A glutamate on a target strand sat in the middle of the site, where both CDR1 and CDR2 of the starting nanobody hydrogen-bonded to its backbone. The target was a DUF2283 domain-containing protein from Thermoproteota, possibly a single domain of it.

Target sequence: MSVKEYRVRDLDKVWFEYDKQNDILYINFGDSTEEADEEFLSENGDVAFRIKEGRIISIMIIGLSTKAGFTVL

Starting nanobody: EVQLVESGGGVVQPGGSLRLSCAASGFTFSKKAMYWYRQAAGIERELIAAIFSDGKTYYVDSVKGRFTISRDNSENTMYLQMNSLRAEDTGLYYCARNTGWGLLSGPSSSGLYSWGQGTLVTVSS

Backbone model:
Amino acid sequence: MSVKEYRVRDLDKVWFEYDKQNDILYINFGDSTEEADEEFLSENGDVAFRIKEGRIISIMIIGLSTKAGFTVL
Amino acid sequence: EVQLVESGGGVVQPGGSLRLSCAASGFTFSKKAMYWYRQAAGIERELIAAIFSDGKTYYVDSVKGRFTISRDNSENTMYLQMNSLRAEDTGLYYCARNTGWGLLSGPSSSGLYSWGQGTLVTVSS
């Protein structure tokens, strides 16, 4: 099985937004306004990535509460 | 300039079907995730489906199994096939491209999304 490696920059500038209604966690690194080269979904359909020049600049985690085992009140 | 134009809305009875189209220009369509949102009167736009650059899809639970999102990269067009329509599906349907990911109402949302003008879907008996 193949593993595509992507780099991450600005780990000290990570920030999050949680969409309570749709149970989606958005994770952004550095400046969230960078234009991505590509936007794709993981094989399992539960994590999406925005990629620029081989770097992950944003992550979308779908179904966060189920994955982390918590109940959204 | 990014342009998104929705079409295909109309009035339909419960249980009916409609097919929406989104014509896109001004960006590299084949490389971007594309989204359908809907907005019922008095509430915020809601994500309902997404299709990613590799053709993989995501649906919210309320439409899963009834709606099918697809794309034709040679025509720069995205589609939403809506079957088994219900009264609660009534609303204004938008296609979207975003330049970033975040909450529609959050501090990061300004300038993150490009929207069409929407196409109205009315499901009534």

All structures and outcomes here were predicted computationally, and none was tested experimentally. Numbering runs sequentially along each chain, without an antibody scheme, which makes that glutamate target E39.

Trial 1 made the change K56W in the binder's CDR2, where the lysine lay against target L41, S42 and E43 and formed a salt bridge with E43. Computed binding went down. The variant could not be placed reliably, but losing a positive charge beside an acidic loop, or adding bulk there, may have been the cost.

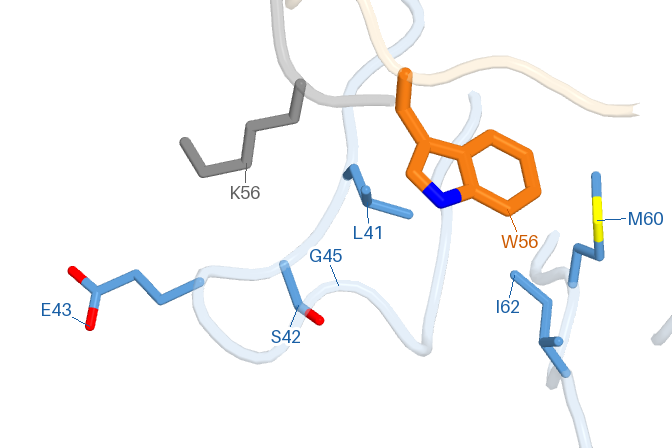
K56W near target L41, S42 and E43, with the old side chain gray, the new one orange and target residues blue. Throughout, dashed lines are the polar contacts of just the one model drawn; the description keeps to bonds found in a majority of the models.

Trial 2 tried F52I, also in CDR2, replacing a ring that rested on target F40, L41 and A48. The predicted effect was strongly negative. No dependable binding geometry emerged. Isoleucine is also hydrophobic, so this patch probably needed the reach or flat face of phenylalanine.

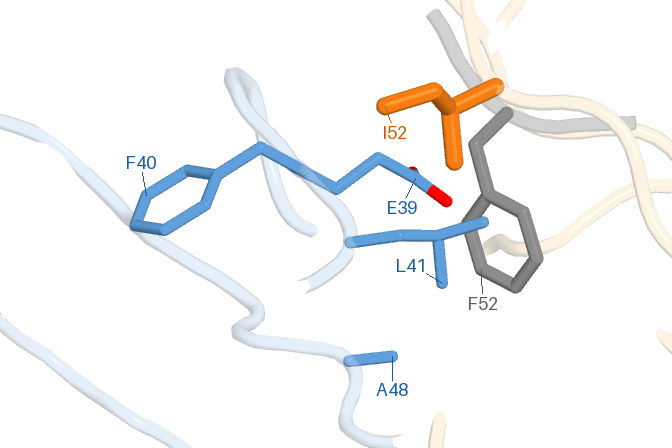
F52I beside target E39, F40, L41 and A48.

In trial 3, A33N altered a CDR1 alanine that touched target E39 and hydrogen-bonded to it through its own backbone. Computed binding fell, and the binder's placement became uncertain. There may have been too little room for a larger, polar side chain so close to the strand.

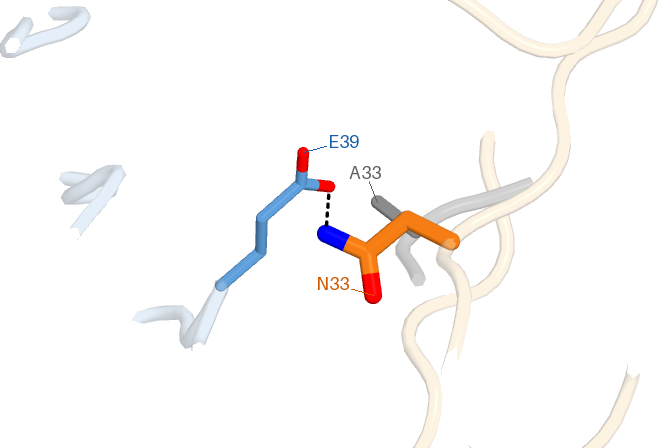
A33N next to target E39.

Trial 4 combined K32V+G100W+W101N. Binder K32 had paired with target E35 and bonded to the backbone of A36, while G100 in CDR3 only grazed target S32 and R50. Binder W101 had covered target Y26, A48 to R50 and S58 to M60, its backbone bonding to N28. The predicted effect was negative. With no trustworthy structure, the lost charge pair could not be separated from the redistribution of aromatic bulk.

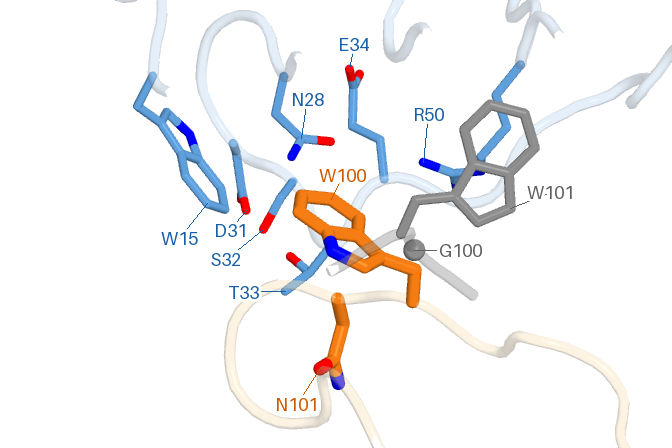
W101N and G100W laid onto the earlier design's pose, near target W15, N28, S32 and R50.

Trial 5 introduced Y35N+Y58F+R97S. Binder Y35 had brushed target M60, Y58 had leaned on target I62, and R97 had formed a salt bridge with target E35. Computed binding went down, leaving the arrangement of the complex unclear. Removing a positive charge from this acidic site was a plausible cause, though either tyrosine change could have contributed.

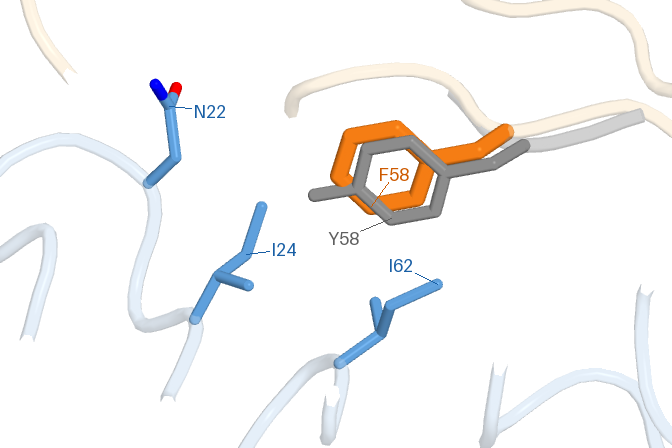
Y58F near target N22, I24 and I62.

Trial 6 tested W101E alone, exchanging the tryptophan spread across the target's sheet for an acidic side chain. Computed binding stayed about level, and the change was not kept. The binder shifted, putting its E101 near the like charge of target E35. Binder K32 gained a salt bridge with target E39 but approached positive R50, binder Y35 settled on target M60, and binder K56 lost target S42 and E43. The new contacts may have offset the losses, so the tryptophan was replaceable despite its broad footprint.

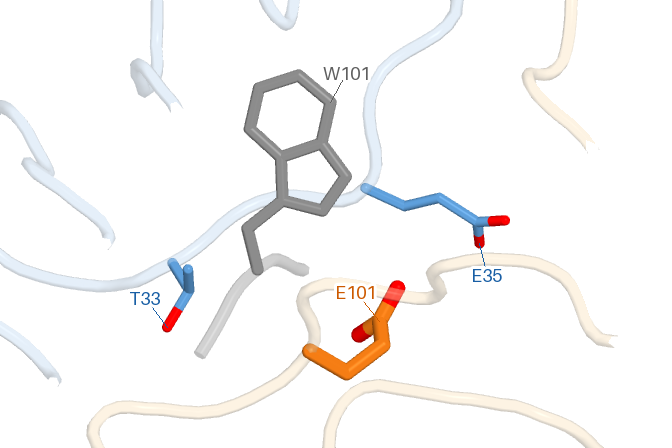
W101E near target T33 and E35, with the old binder laid onto the new pose.

Trial 7 made L103N in CDR3, where leucine touched target E17 and D19 and used its backbone to bond to E17. The predicted effect was neutral, and leucine stayed. Asparagine preserved that bond and the D19 contact, and added a hydrogen bond to the backbone of target Y18. This polar patch apparently had no particular need for a hydrophobic partner.

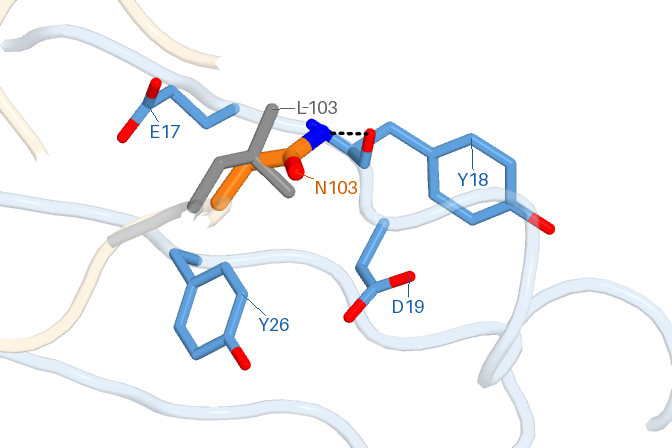
L103N beside target E17, Y18, D19 and Y26.

Trial 8 joined K56W+W101Y+G102L. These replaced the lysine paired with target E43, the tryptophan on the sheet, and a glycine that skimmed target E17 and Y26. Computed binding dropped, and no new contacts could be assigned reliably. K56W had been unfavorable alone and might have sufficed, which left the other two changes unresolved.

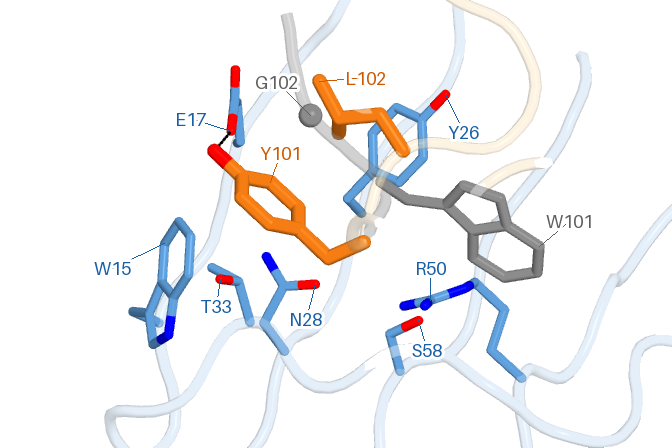
W101Y and G102L among target E17, Y26, N28 and R50.

In trial 9, F52N put a small amide in place of the ring lying on target F40, L41 and A48. Computed binding went down sharply. The model found no convincing placement. Since both a polar and a branched hydrophobic replacement had fared badly, the aromatic ring itself seemed to matter.

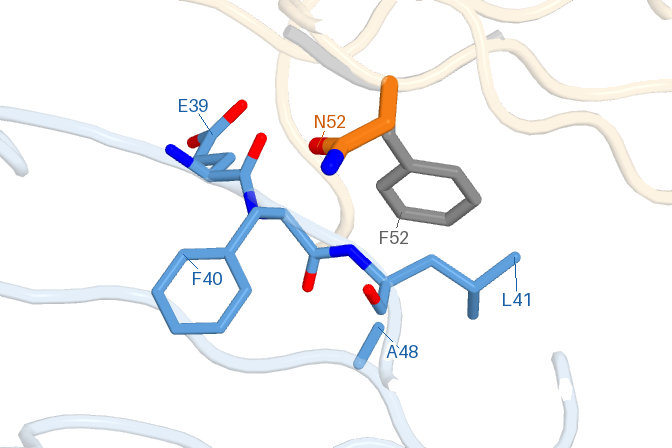
F52N laid onto the earlier design's pose, beside target E39, F40, L41 and A48.

Trial 10 tried G106H at a CDR3 glycine in only faint contact with target E17. There was little predicted effect, so the starting sequence remained the best design so far. Histidine lay against E17 and hydrogen-bonded to it, and binder Y58 reached target I24, but binder S108 lost its own bond to E17. One hydrogen bond had probably just replaced another.

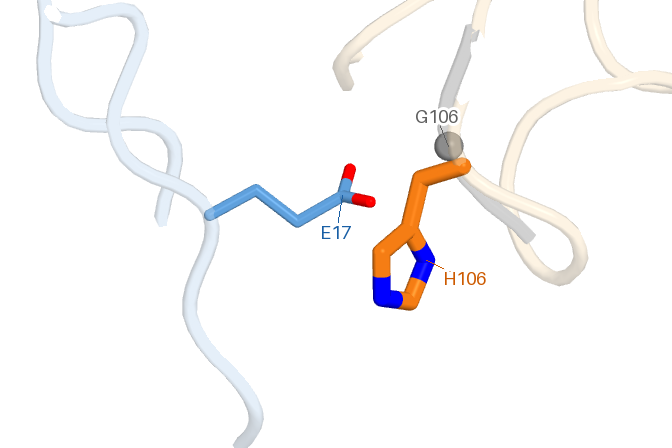
G106H next to target E17.

Trial 11 combined S53G+N98F+L103R. Binder S53 had bonded to the backbone of target E39 through both backbone and side chain, N98 had scarcely reached E39, and L103 had rested on target E17 and D19. Computed binding went up, and this became the best design so far.

Binder G53 and R103 kept the backbone bonds at their positions, and F98 remained marginal. Binder K31, K32 and framework L47 gained contacts with target E38, D37 and N22 respectively, while binder S108 left target W15 and E17. Glycine may have let the loops sit closer to the strand, and arginine may have suited the acidic surroundings, but no change was isolated.

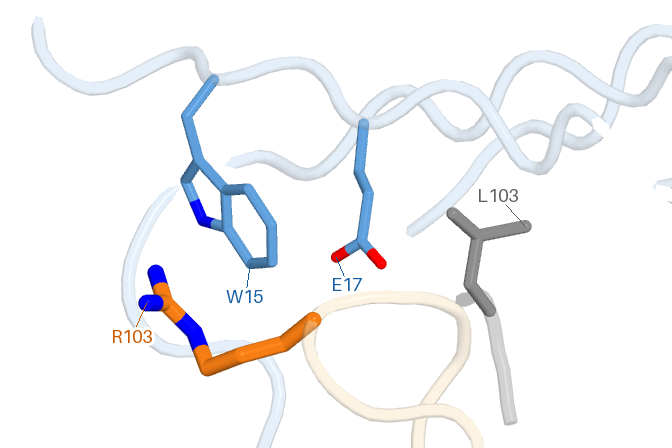
L103R near target W15 and E17, with the old binder laid onto the new pose.

Trial 12 applied G53T to that design, at the glycine bonded backbone to backbone with target E39. The predicted effect was negative. Threonine kept that bond, added another and pressed against E39, but binder K31 lost its contacts with target E38 and E39, and binder K32 lost target D37. The branched side chain probably held CDR1 away from the strand, outweighing its local gains.

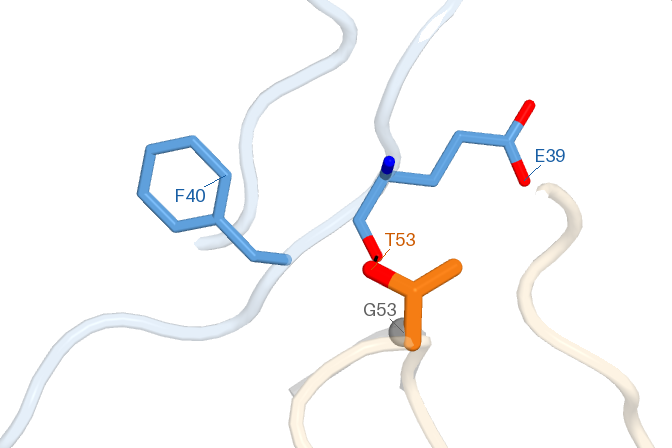
G53T beside target E39 and F40.

Trial 13 made A33R+D54F+W101H. Binder A33 had sat against target E39, D54 against target F40, and W101 across the sheet, now touching E39 too. Computed binding fell steeply, with no reliable model of the complex. Crowding at position 33 would agree with the A33N result, although the other changes could have shared the blame.

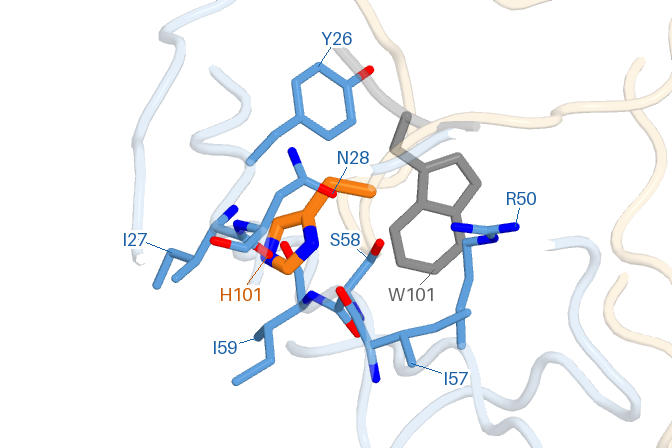
W101H laid onto the earlier design's pose, near target Y26, N28, R50 and S58.

In trial 14, F98R replaced the CDR3 phenylalanine that hardly met target E39. The predicted effect was positive, and the change was carried forward. Arginine lay against target Y26 and hydrogen-bonded to it. Binder R103 also gained contact with target Y18 and D19, while binder L47 left target N22. A long side chain with a hydrogen-bonding tip apparently put a nearly idle position to use.

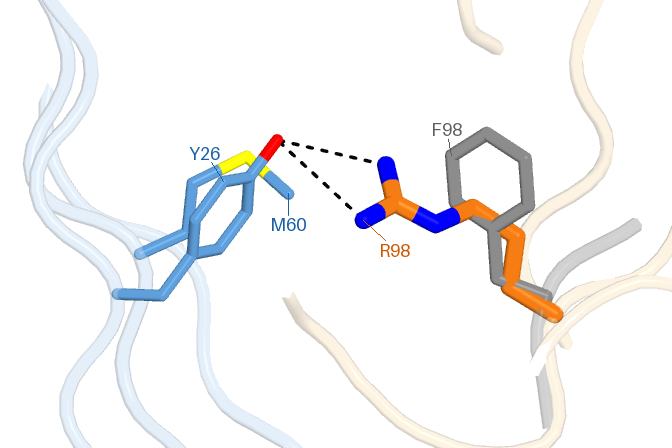
F98R near target Y26 and M60.

Trial 15 tested D54N, at the CDR2 aspartate resting on target F40. Computed binding rose, making this the best design so far. Asparagine retained the F40 contact and added a hydrogen bond to the backbone of target L41. Its amide can donate a hydrogen bond where a carboxylate cannot, and shedding a negative charge near an acidic strand may also have helped.

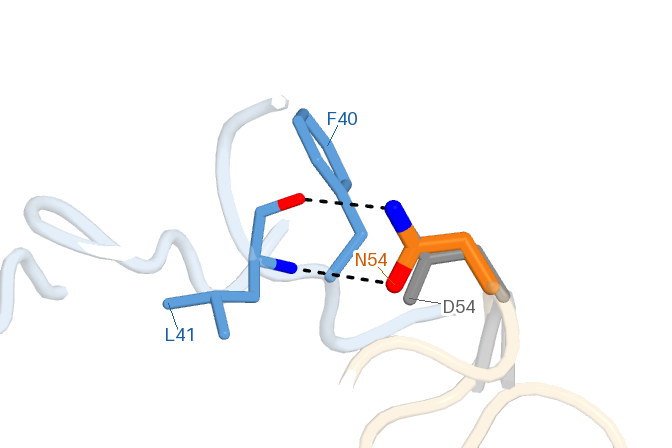
D54N beside target F40 and L41.

Trial 16 combined N54E+G102I+R103L. Binder N54 had engaged target F40 and L41, G102 had grazed target E17 and Y26, and R103 had stretched along target E17 to D19, by now forming a salt bridge with E17. The predicted effect was large and negative.

Binder E54 kept both of the asparagine's contacts, but I102 made only glancing ones and L103 none that persisted. Binder W101 lost target N28 and E39, and binder K56 traded packing against target E43 for a bond to the backbone of S42. Leucine had made contacts at 103 earlier, so bulk at 102 may have displaced the loop. The more negative overall charge was another possible cause.

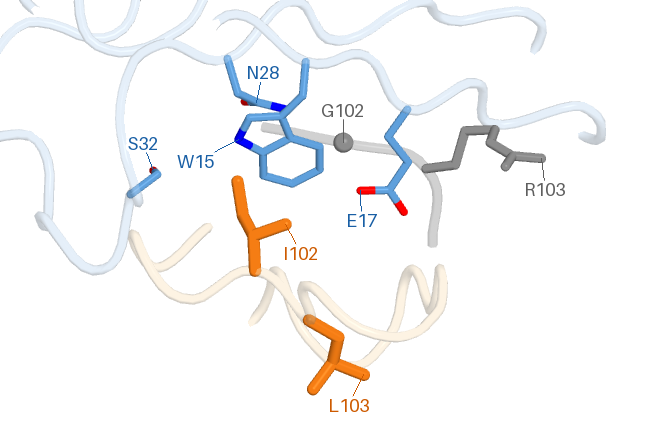
R103L and G102I near target W15, E17, N28 and S32, with the old binder laid onto the new pose.

Trial 17 tried S108R in CDR3, where the serine once again touched target W15 and bonded to E17. Computed binding was essentially unchanged, and serine was retained. Arginine kept the W15 contact but formed neither a hydrogen bond nor a salt bridge with E17, suggesting that extra positive charge alone was not enough.

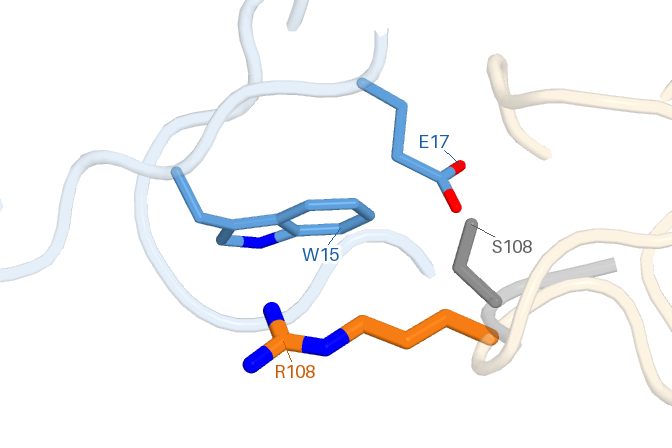
S108R beside target W15 and E17.

The best design overall carried S53G+D54N+N98R+L103R. Its computed binding was far above that of the start, and its interface was predicted with confidence.

Final nanobody: EVQLVESGGGVVQPGGSLRLSCAASGFTFSKKAMYWYRQAAGIERELIAAIFGNGKTYYVDSVKGRFTISRDNSENTMYLQMNSLRAEDTGLYYCARRTGWGRLSGPSSSGLYSWGQGTLVTVSS

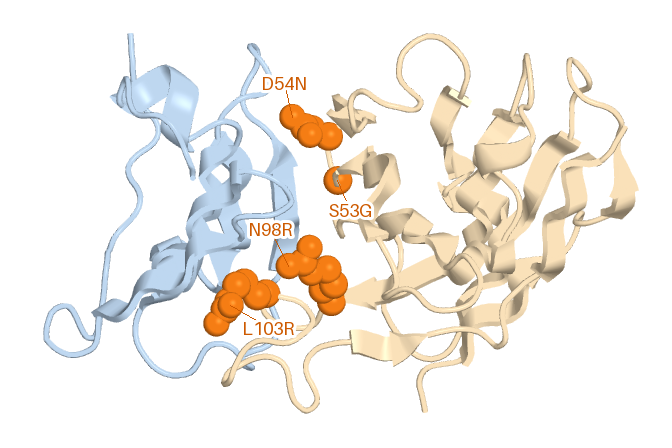
The whole final complex, with the target pale blue, the binder pale orange and side chains that differ from the start as orange spheres.

The predictions favored a binder that lay close along the target strand around E39, held by backbone bonds from binder positions 31, 33 and 53. That meant small residues at 33 and 53, phenylalanine at 52 against target F40, L41 and A48, and a neutral hydrogen-bond donor at 54. Around this core they favored positive side chains with specific partners: binder K32 and R97 with target E35, K56 with target E43, R103 with target E17, and R98 with target Y26. Of these, only 56 and 98 were supported by single changes.

Binder W101 covered the sheet, although a shifted arrangement did about as well with glutamate there, and positions 106 and 108 tolerated the changes tried without benefit. The predictions argued against removing the ring at 52, enlarging 33 or 53, or replacing K56 with tryptophan. Bulk at binder glycines 100 and 102 was also suspect, though it was only tested alongside other changes.